# Fitting an antibody to a Roadblock/LAMTOR2 domain-containing protein

This site on a Roadblock/LAMTOR2 domain-containing protein from Methanobacteriaceae poses a mixed chemical problem. An acidic helical face lies beside arginines and a hydrophobic patch, and an antibody Fv must accommodate them all.

Target: MRPISEQICEVLEDMQERADIKESYVIRKDGLIFTSSNPHVKNQRIAAMSASLLEIGKKTLEDVGNDDLKRLLITGDKIQIIIMGFSSVALVCSMNSNTNTGMVFLRMKKAVEEIYDIMREAYGSDAI

Starting Fv: VH: QITLKESGPTLVKPTQTLTLTCTVSGFSLTDSGIHWIRQPPGKALEWLGVIFTKGDARYNAAFMSRLTITKDNSKNQVVLTMNNMDPVDTATYYCARAQKGNDYFDYWGQGTLVTVSS VL: DIQMTQSPSSLSASVGDRVTITCKASQDIDFFLAWYQQKPGKAPKLLIYDASNRFTGVPDRFSGSGYGTDFTFTISSLQPEDIATYFCQQYSTIAFTFGQGTKLEIK

This is the structural model for those sequences.
């Protein structure tokens, strides 16, 4: 049985090949990187900032309309970032500003389901 | 001009290994995945596998035990190796391009008919 | 694997007719579906991607629609050069799979 981090890394790599995604991370909600698509590049600042943005987004929807956060989209002139929270972690993807975000959302949803199943099988439902 | 061309033997005996080469031009293998698809005479297309831009390969589970796909980006070549050929593997074999981020095939090679018989 | 059931398997129509071909996926594939044209002895040509987008250079008499499991390919006014086999491909999940094809003939 392969390490959980390797299984998740393969999901991230496949997602990146099937969508126009530059880099992806699974981060913990405390801002630490759980797994990245490039194990030689650990951008802890991006992870910490993404976790903070996710928490602010959750609070905003709760306060404004008692609603749950599905995802965050951050759009700049050159890059876009999508953050999806699931269980105790979040999936973070960076891409060019001209990338079709609708397609990326669908591929990220599938990746989240696969990662969730990997984590559940390894740690059980109470860990997630 | 974007082109793909399959080359290799057209006749293979049962149990032998098939090796086909896809030579590409007009684009870089660092920007596109190359898929292998076959079409048995009079039958539907069957997807065999892909080699992605970063060199990772994925295979159809039905063929996984006997397929290997590799590439050399500098030579513009993708190689399909299929072990233990059987007469039911007789088909036209195609390589096809999917740009990174896409899984539909915008350019195809002309195909090469591979016959497996004694 | 996701099975693609294409209908009809063959059809005959006159020049100028509207032609409709369908594909049904065995499970939800969102919009991840392409349509191809294959003439005898030739490699397939891409016509439609992402269910409804025409590929570059494809005449606007060709169109596609659908989402989920039920997809339709239409030729609005059949031309003599449209004699071919047409088939769909899903790319929601590996392994990618193809319909069996619809052979189109001119009366």
């Amino acid at each position: 049985m392969r390490p959980i981090s390797e299984q998740i890394c393969e999901v991230l790599e496949d997602m990146q090949e099937r969508a126009d995604i530059k880099e992806s991370y699974v981060i913990r909600k405390d801002g630490l990187i759980f797994t990245s698509s490039n194990p030689h590049v650990k951008n802890q600042r991006i992870a910490a900032m993404s976790a903070s943005l996710l928490e602010i987004g959750k609070k905003t929807l709760e306060d404004v309309g008692n609603d749950d956060l599905k995802r965050l989209l951050i759009t700049g002139d050159k890059i876009q970032i999508i953050i999806m929270g699931f269980s105790s972690v979040a999936l973070v993807c960076s891409m060019n500003s001209n990338t079709n975000t609708g397609m990326v959302f669908l591929r990220m949803k599938k990746a989240v389901e696969e990662i969730y199943d990997i984590m559940r099988e390894a740690y059980g439902s109470d860990a997630i | 001009q974007i082109t793909l061309k399959e080359s290799g033997p057209t006749l293979v005996k049962p149990t032998q290994t098939l090796t086909l080469t896809c030579t590409v031009s007009g684009f870089s293998l660092t920007d596109s995945g190359i898929h292998w698809i076959r079409q048995p005479p009079g039958k539907a297309l069957e997807w065999l596998g892909v080699i992605f831009t970063k060199g990772d390969a994925r295979y159809n589970a039905a063929f996984m035990s006997r397929l290997t796909i590799t590439k050399d980006n500098s030579k513009n070549q993708v190689v399909l190796t299929m072990n233990n050929m059987d007469p039911v593997d007789t088909a036209t074999y195609y390589c096809a391009r999917a740009q990174k981020g896409n899984d539909y095939f915008d350019y195809w090679g002309q195909g090469t008919l591979v016959t497996v018989s004694s | 694997d996701i099975q693609m059931t294409q209908s009809p398997s063959s059809l005959s129509a006159s020049v100028g007719d509207r032609v409709t071909i369908t594909c049904k996926a065995s499970q939800d594939i969102d919009f991840f579906l392409a349509w191809y044209q294959q003439k005898p002895g030739k490699a397939p040509k891409l016509l439609i991607y992402d269910a409804s987008n025409r590929f570059t250079g494809v005449p606007d008499r060709f169109s596609g629609s659908g989402y989920g499991t039920d997809f339709t390919f239409t030729i609005s006014s059949l031309q003599p050069e449209d004699i071919a086999t047409y088939f769909c491909q899903q790319y929601s999940t590996i392994a990618f799979t193809f319909g069996q094809g619809t052979k189109l003939e001119i009366k």

All structures and outcomes here come from computation, not experiment. Numbering is sequential along each chain rather than by an antibody scheme. Binder residues are marked heavy or light; all others belong to the target.

## Round 1: heavy D56F + heavy G101I

Heavy Asp56, in CDR-H2, sits near the like-charged Glu13, while heavy Gly101, in CDR-H3, hydrogen-bonds to Glu17 backbone to backbone. With both replaced, the binder is predicted to underperform the starting design, which stays.

The variant cannot be placed reliably on the target. A branched side chain may distort the loop at the glycine, but neither substitution is tested alone.

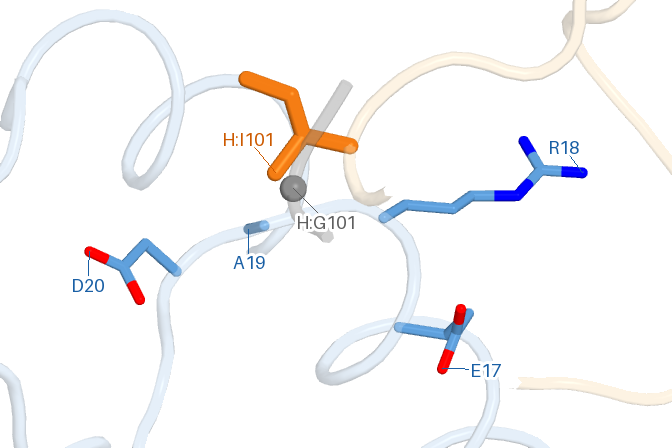
Heavy G101I, with the old residue gray, the new one orange, and target Glu17, Arg18, Ala19 and Asp20 blue. These views use one predicted model apiece and draw its polar contacts as dashes; a bond that most other predictions lack is treated as absent in the text.

## Round 2: heavy F52W

Heavy Phe52, in CDR-H2, rests against Glu17 and Arg18. In the model, tryptophan makes the binder less sticky toward the target, so the starting design remains.

No dependable arrangement emerges, leaving no contacts to explain why the larger ring fares worse in this background.

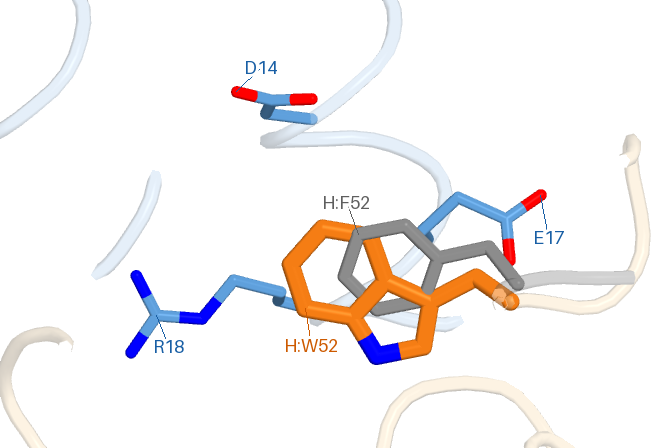
Heavy F52W, laid onto the earlier design's pose, with target Asp14, Glu17 and Arg18.

## Round 3: heavy I34V + heavy F52R

Heavy Ile34, in CDR-H1, has no consistent target contact, whereas heavy Phe52 covers Glu17 and Arg18. If this pair goes in, the starting design is expected to remain the better binder.

The variant's placement is uncertain. Arginine gives up an aromatic face and may repel Arg18, though the smaller valine could also matter.

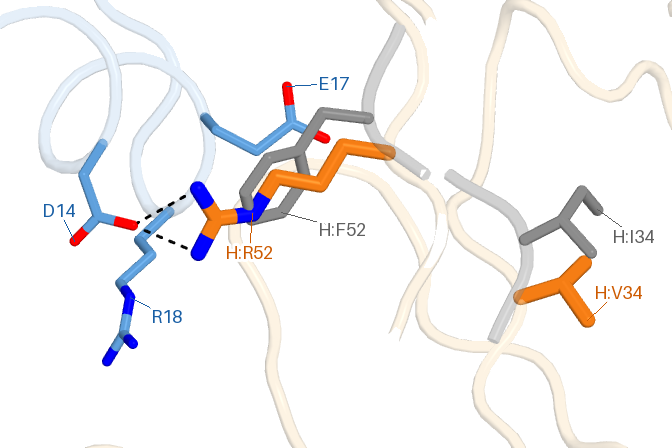
Heavy F52R + heavy I34V with target Asp14, Glu17 and Arg18.

## Round 4: heavy F52I + light Y91M

Heavy Phe52 lies on Glu17 and Arg18, and light Tyr91, in CDR-L3, hydrogen-bonds through its backbone to Arg18 and Arg107. Were both changed, predicted binding would be compromised, so neither substitution is kept.

Again the complex is too uncertain to read. Removing aromatic rings from both chains may weaken the support around Arg18.

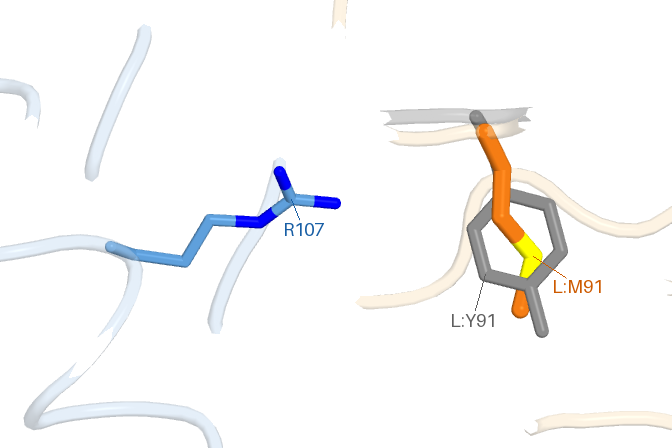
Light Y91M, laid onto the earlier design's pose, with target Arg107.

## Round 5: heavy D56R

Heavy Asp56 holds a negative charge close to Glu13. With arginine there, the binder is predicted to outperform the starting design by a wide margin and becomes the best design so far.

Heavy Arg56 lies along Glu10 and Glu13 and forms salt bridges with Glu10 and Asp14. Elsewhere, heavy Thr53 settles against Glu17, the heavy Lys54 backbone bonds to Glu17, and light Ile94 meets Arg18. Turning repulsion into attraction at the acidic helix probably explains the gain.

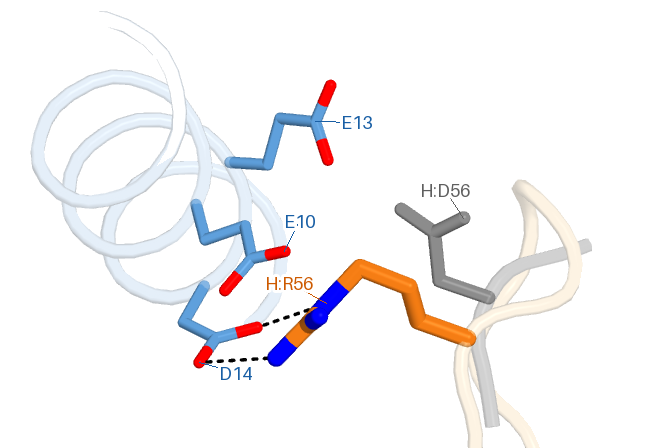
Heavy D56R with target Glu10, Glu13 and Asp14.

## Round 6: light S92L

Light Ser92, in CDR-L3, offers backbone hydrogen bonds to Arg18 and Arg107. Leucine renders the modelled binder far less sticky and is dropped.

The backbone bonds survive, but light Ile94 loses its contact with Arg18. Extra bulk may shift the loop, although the contacts hardly explain so large a loss.

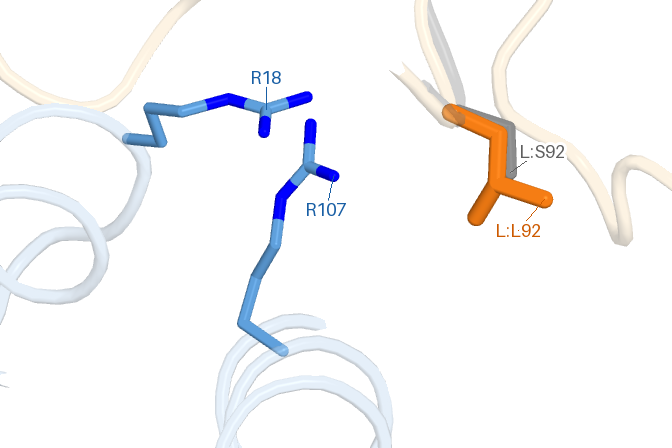
Light S92L with target Arg18 and Arg107.

## Round 7: heavy R56Y

Heavy Arg56 touches Glu13 and pairs with the charges of Glu10 and Asp14. If tyrosine takes its place, the best design so far is predicted to remain the better binder, so arginine stays.

Heavy Tyr56 merely leans on Asp14, and heavy Lys100 loses a hydrogen bond to the Gln16 backbone. The missing salt bridges suggest that positive charge matters here, beyond simply removing an acid.

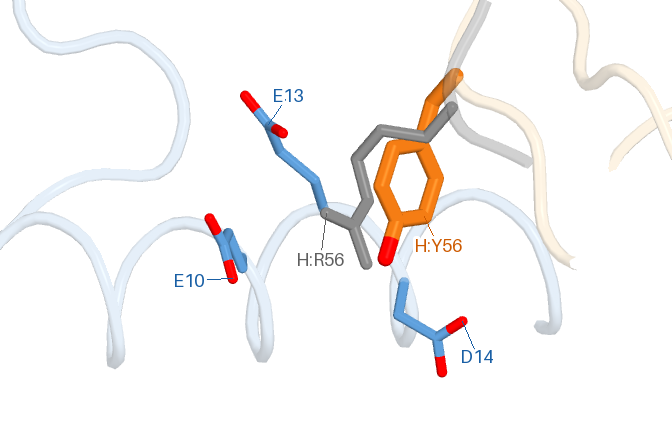
Heavy R56Y with target Glu10, Glu13 and Asp14.

## Round 8: heavy F52W + light F31P

Heavy Phe52 contacts Glu17 and Arg18, while light Phe31, in CDR-L1, covers Met103 and Leu106. With both substitutions, predicted binding improves, and the pair is carried forward.

Heavy Trp52 keeps the packing and adds a hydrogen bond to Asp14, which a phenyl ring cannot donate. Light Pro31 still meets Met103 and Leu106, and light Asp50 now reaches Met103. Heavy Arg56 trades its Glu10 salt bridge for a bond to that residue's backbone. Since tryptophan alone loses in round 2, it may depend on heavy Arg56 or light Pro31, or the proline may supply the gain.

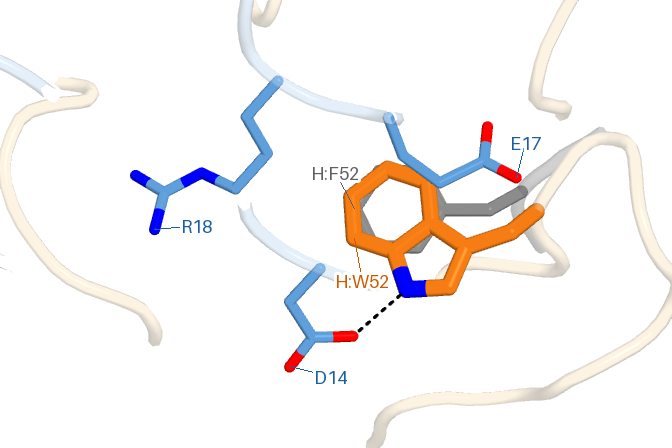
Heavy F52W with target Asp14, Glu17 and Arg18.

## Round 9: heavy W52Y + heavy T53S

Heavy Trp52 bonds to Asp14 and covers Glu17 and Arg18; heavy Thr53 holds Glu17 through hydrogen bonds and packing. The variant is predicted to underperform the best design so far and is set aside.

Heavy Tyr52 touches only Glu17, and heavy Ser53 makes no lasting contact. Heavy Lys54 and heavy Lys100 lose their hydrogen bonds, and heavy Asp103 its packing against Arg18. The smaller side chains probably fill this surface less well.

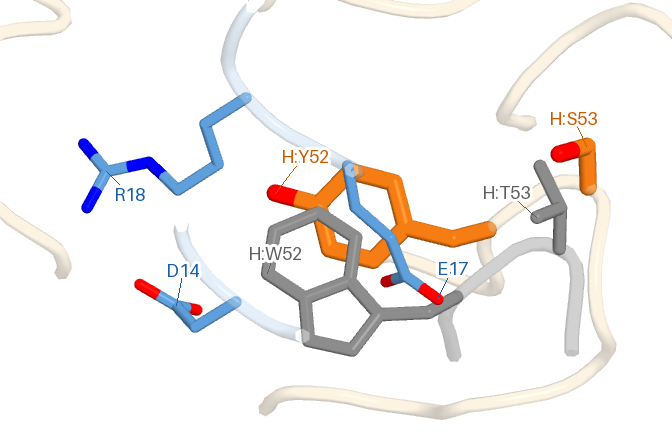
Heavy W52Y + heavy T53S with target Asp14, Glu17 and Arg18.

## Round 10: heavy K100F + light D30Y

Heavy Lys100, in CDR-H3, bonds to the Gln16 backbone, and light Asp30, in CDR-L1, rests on Leu106. Together these substitutions make the modelled binder much less sticky, and both are discarded.

Heavy Phe100 lies against Gln16 and Glu17 without that bond, light Tyr30 stays on Leu106, and heavy Lys54 releases Glu17. Aromatic packing may be poor compensation for the polar contacts, but either substitution could be responsible.

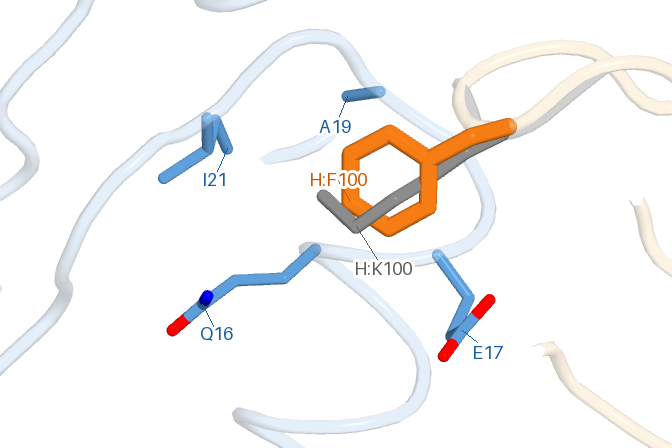
Heavy K100F with target Gln16, Glu17, Ala19 and Ile21.

## Round 11: heavy N102Q

Heavy Asn102, in CDR-H3, only grazes Glu17 and Arg18. If glutamine goes in, predicted binding roughly matches that of the best design so far, which is retained.

The longer amide is just as marginal a contact, which likely explains the similar result.

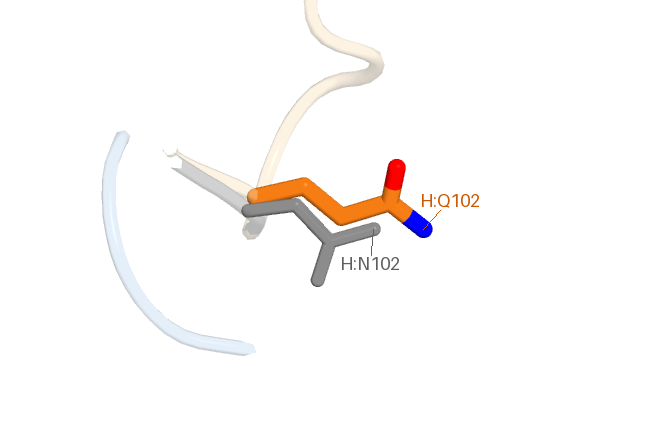
Heavy N102Q, with no target residue close enough to be drawn.

## Round 12: heavy N102F + light F96N

Heavy Asn102 skims Glu17 and Arg18, and light Phe96, in CDR-L3, scarcely reaches Arg18. Replacing both is expected to improve binding, and this variant becomes the best design so far.

Heavy Phe102 rests on Asp20 and bonds backbone to backbone with Glu17, as heavy Gly101 now also does with Ala19. Light Asn96 has no consistent contact. Heavy Lys100 exchanges its Gln16 bond for packing against Glu17, light Ile94 gains Asp14, and heavy Lys54 loses its Glu17 bond. CDR-H3 seems to seat more closely against the target loop, though the credit cannot be divided.

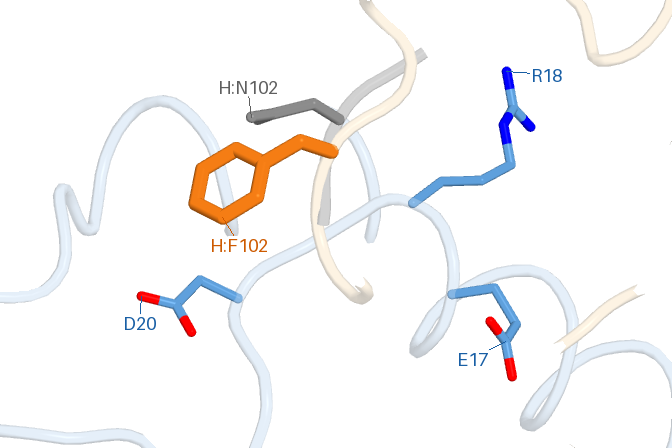
Heavy N102F with target Glu17, Arg18 and Asp20.

## Round 13: light S92Y + light I94N

The light Ser92 backbone bonds to Arg18 and Arg107, while nearby light Ile94 lies against Asp14 and Arg18. This variant is predicted to underperform the best design so far and is not kept.

Light Tyr92 preserves the backbone bonds and reaches Lys110. Light Asn94 touches and hydrogen-bonds to Arg18 but leaves Asp14, which also loses its bond from heavy Trp52. The losses around Asp14 may outweigh the additions.

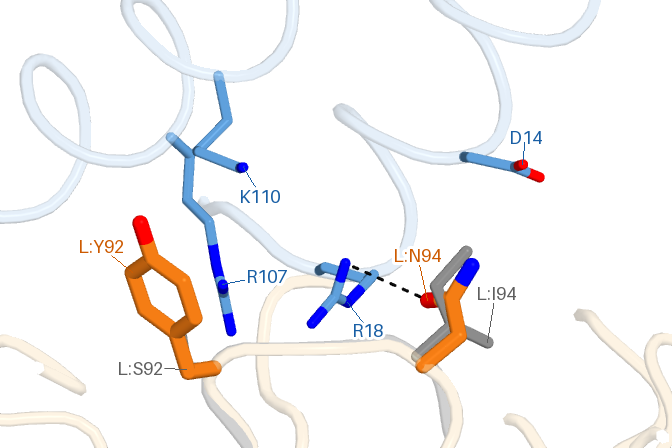
Light S92Y + light I94N with target Asp14, Arg18, Arg107 and Lys110.

## Round 14: heavy G101L + light D30S

Heavy Gly101 pairs with the backbones of Glu17 and Ala19, and light Asp30 touches Leu106. In the model these substitutions leave the binder far less sticky, so both are rejected.

Light Ser30 still meets Leu106. Heavy Leu101 presses on Ala19 and Asp20 without the backbone bonds, heavy Phe102 loses its hold on Glu17 and Asp20, and heavy Asp103 loses its salt bridge to Arg107. Glycine probably permits a close approach that bulk prevents. Round 1 agrees, though neither round isolates the position.

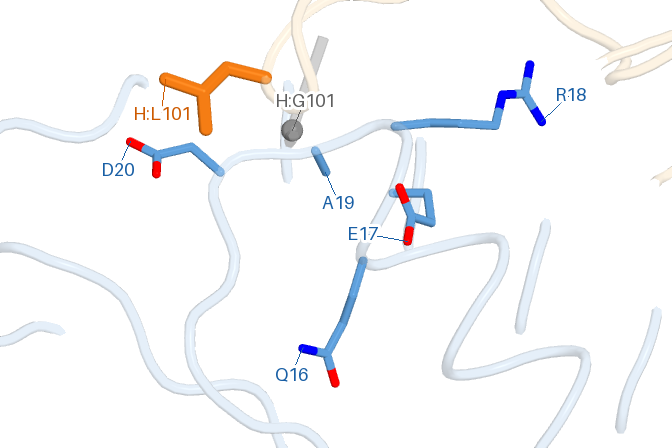
Heavy G101L with target Gln16, Glu17, Arg18, Ala19 and Asp20.

## Round 15: light F32K + light I94Q

Light Phe32, in CDR-L1, spans Met103, Leu106 and Arg107; light Ile94 contacts Asp14 and Arg18. If both change, the best design so far is predicted to remain much the better binder, so it stands.

Light Lys32 reaches the same residues but brings positive charge near Arg107, and light Gln94 only brushes its partners. Repulsion and lost hydrophobic packing are plausible causes.

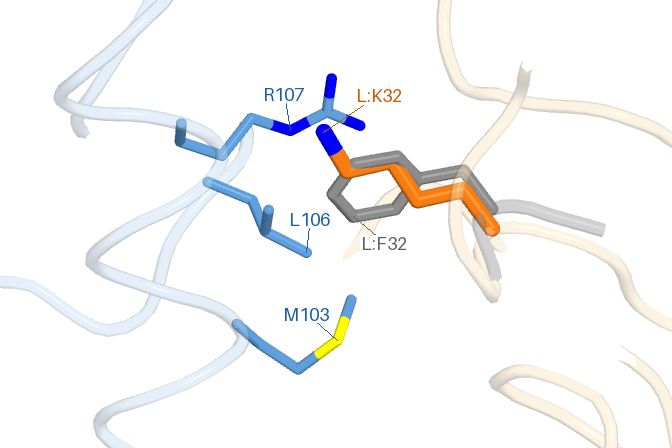
Light F32K with target Met103, Leu106 and Arg107.

## What this target wants

The best design overall comes from round 12 and carries heavy F52W + heavy D56R + heavy N102F + light F31P + light F96N. It is predicted to bind far better than the start, with a confidently modelled interface.

Final Fv: VH: QITLKESGPTLVKPTQTLTLTCTVSGFSLTDSGIHWIRQPPGKALEWLGVIWTKGRARYNAAFMSRLTITKDNSKNQVVLTMNNMDPVDTATYYCARAQKGFDYFDYWGQGTLVTVSS VL: DIQMTQSPSSLSASVGDRVTITCKASQDIDPFLAWYQQKPGKAPKLLIYDASNRFTGVPDRFSGSGYGTDFTFTISSLQPEDIATYFCQQYSTIANTFGQGTKLEIK

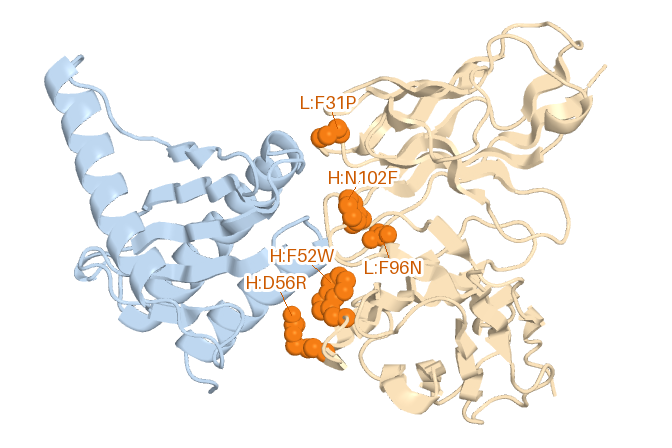
The whole final complex, with the target pale blue, the binder pale orange, and side chains that differ from the start as orange spheres.

Along the acidic helix, the predictions most clearly favor arginine at heavy 56, which ends up paired with Glu13 and Asp14, while heavy Arg58 also bridges to Asp14. In that background they favor heavy Trp52 over Glu17 and Arg18, with heavy Thr53 holding Glu17. In CDR-H3 they favor heavy Lys100, a compact heavy Gly101 and an aromatic heavy Phe102, the last accompanied by light Asn96. Heavy Asp103, never varied, supplies the countercharge for Arg18 and Arg107.

On the light chain, the predictions favor nonpolar light Pro31 and light Phe32 against Met103 and Leu106, with light Asp30 retained alongside. Light Tyr91 and a small light Ser92 present their backbones to the target arginines, and hydrophobic light Ile94 lies against Asp14 and Arg18.

Most of these preferences rest on paired substitutions. With that caution, the predictions argue against an acid at heavy 56, bulk at heavy 101 or light 92, positive charge at light 32, and polar amides at light 94.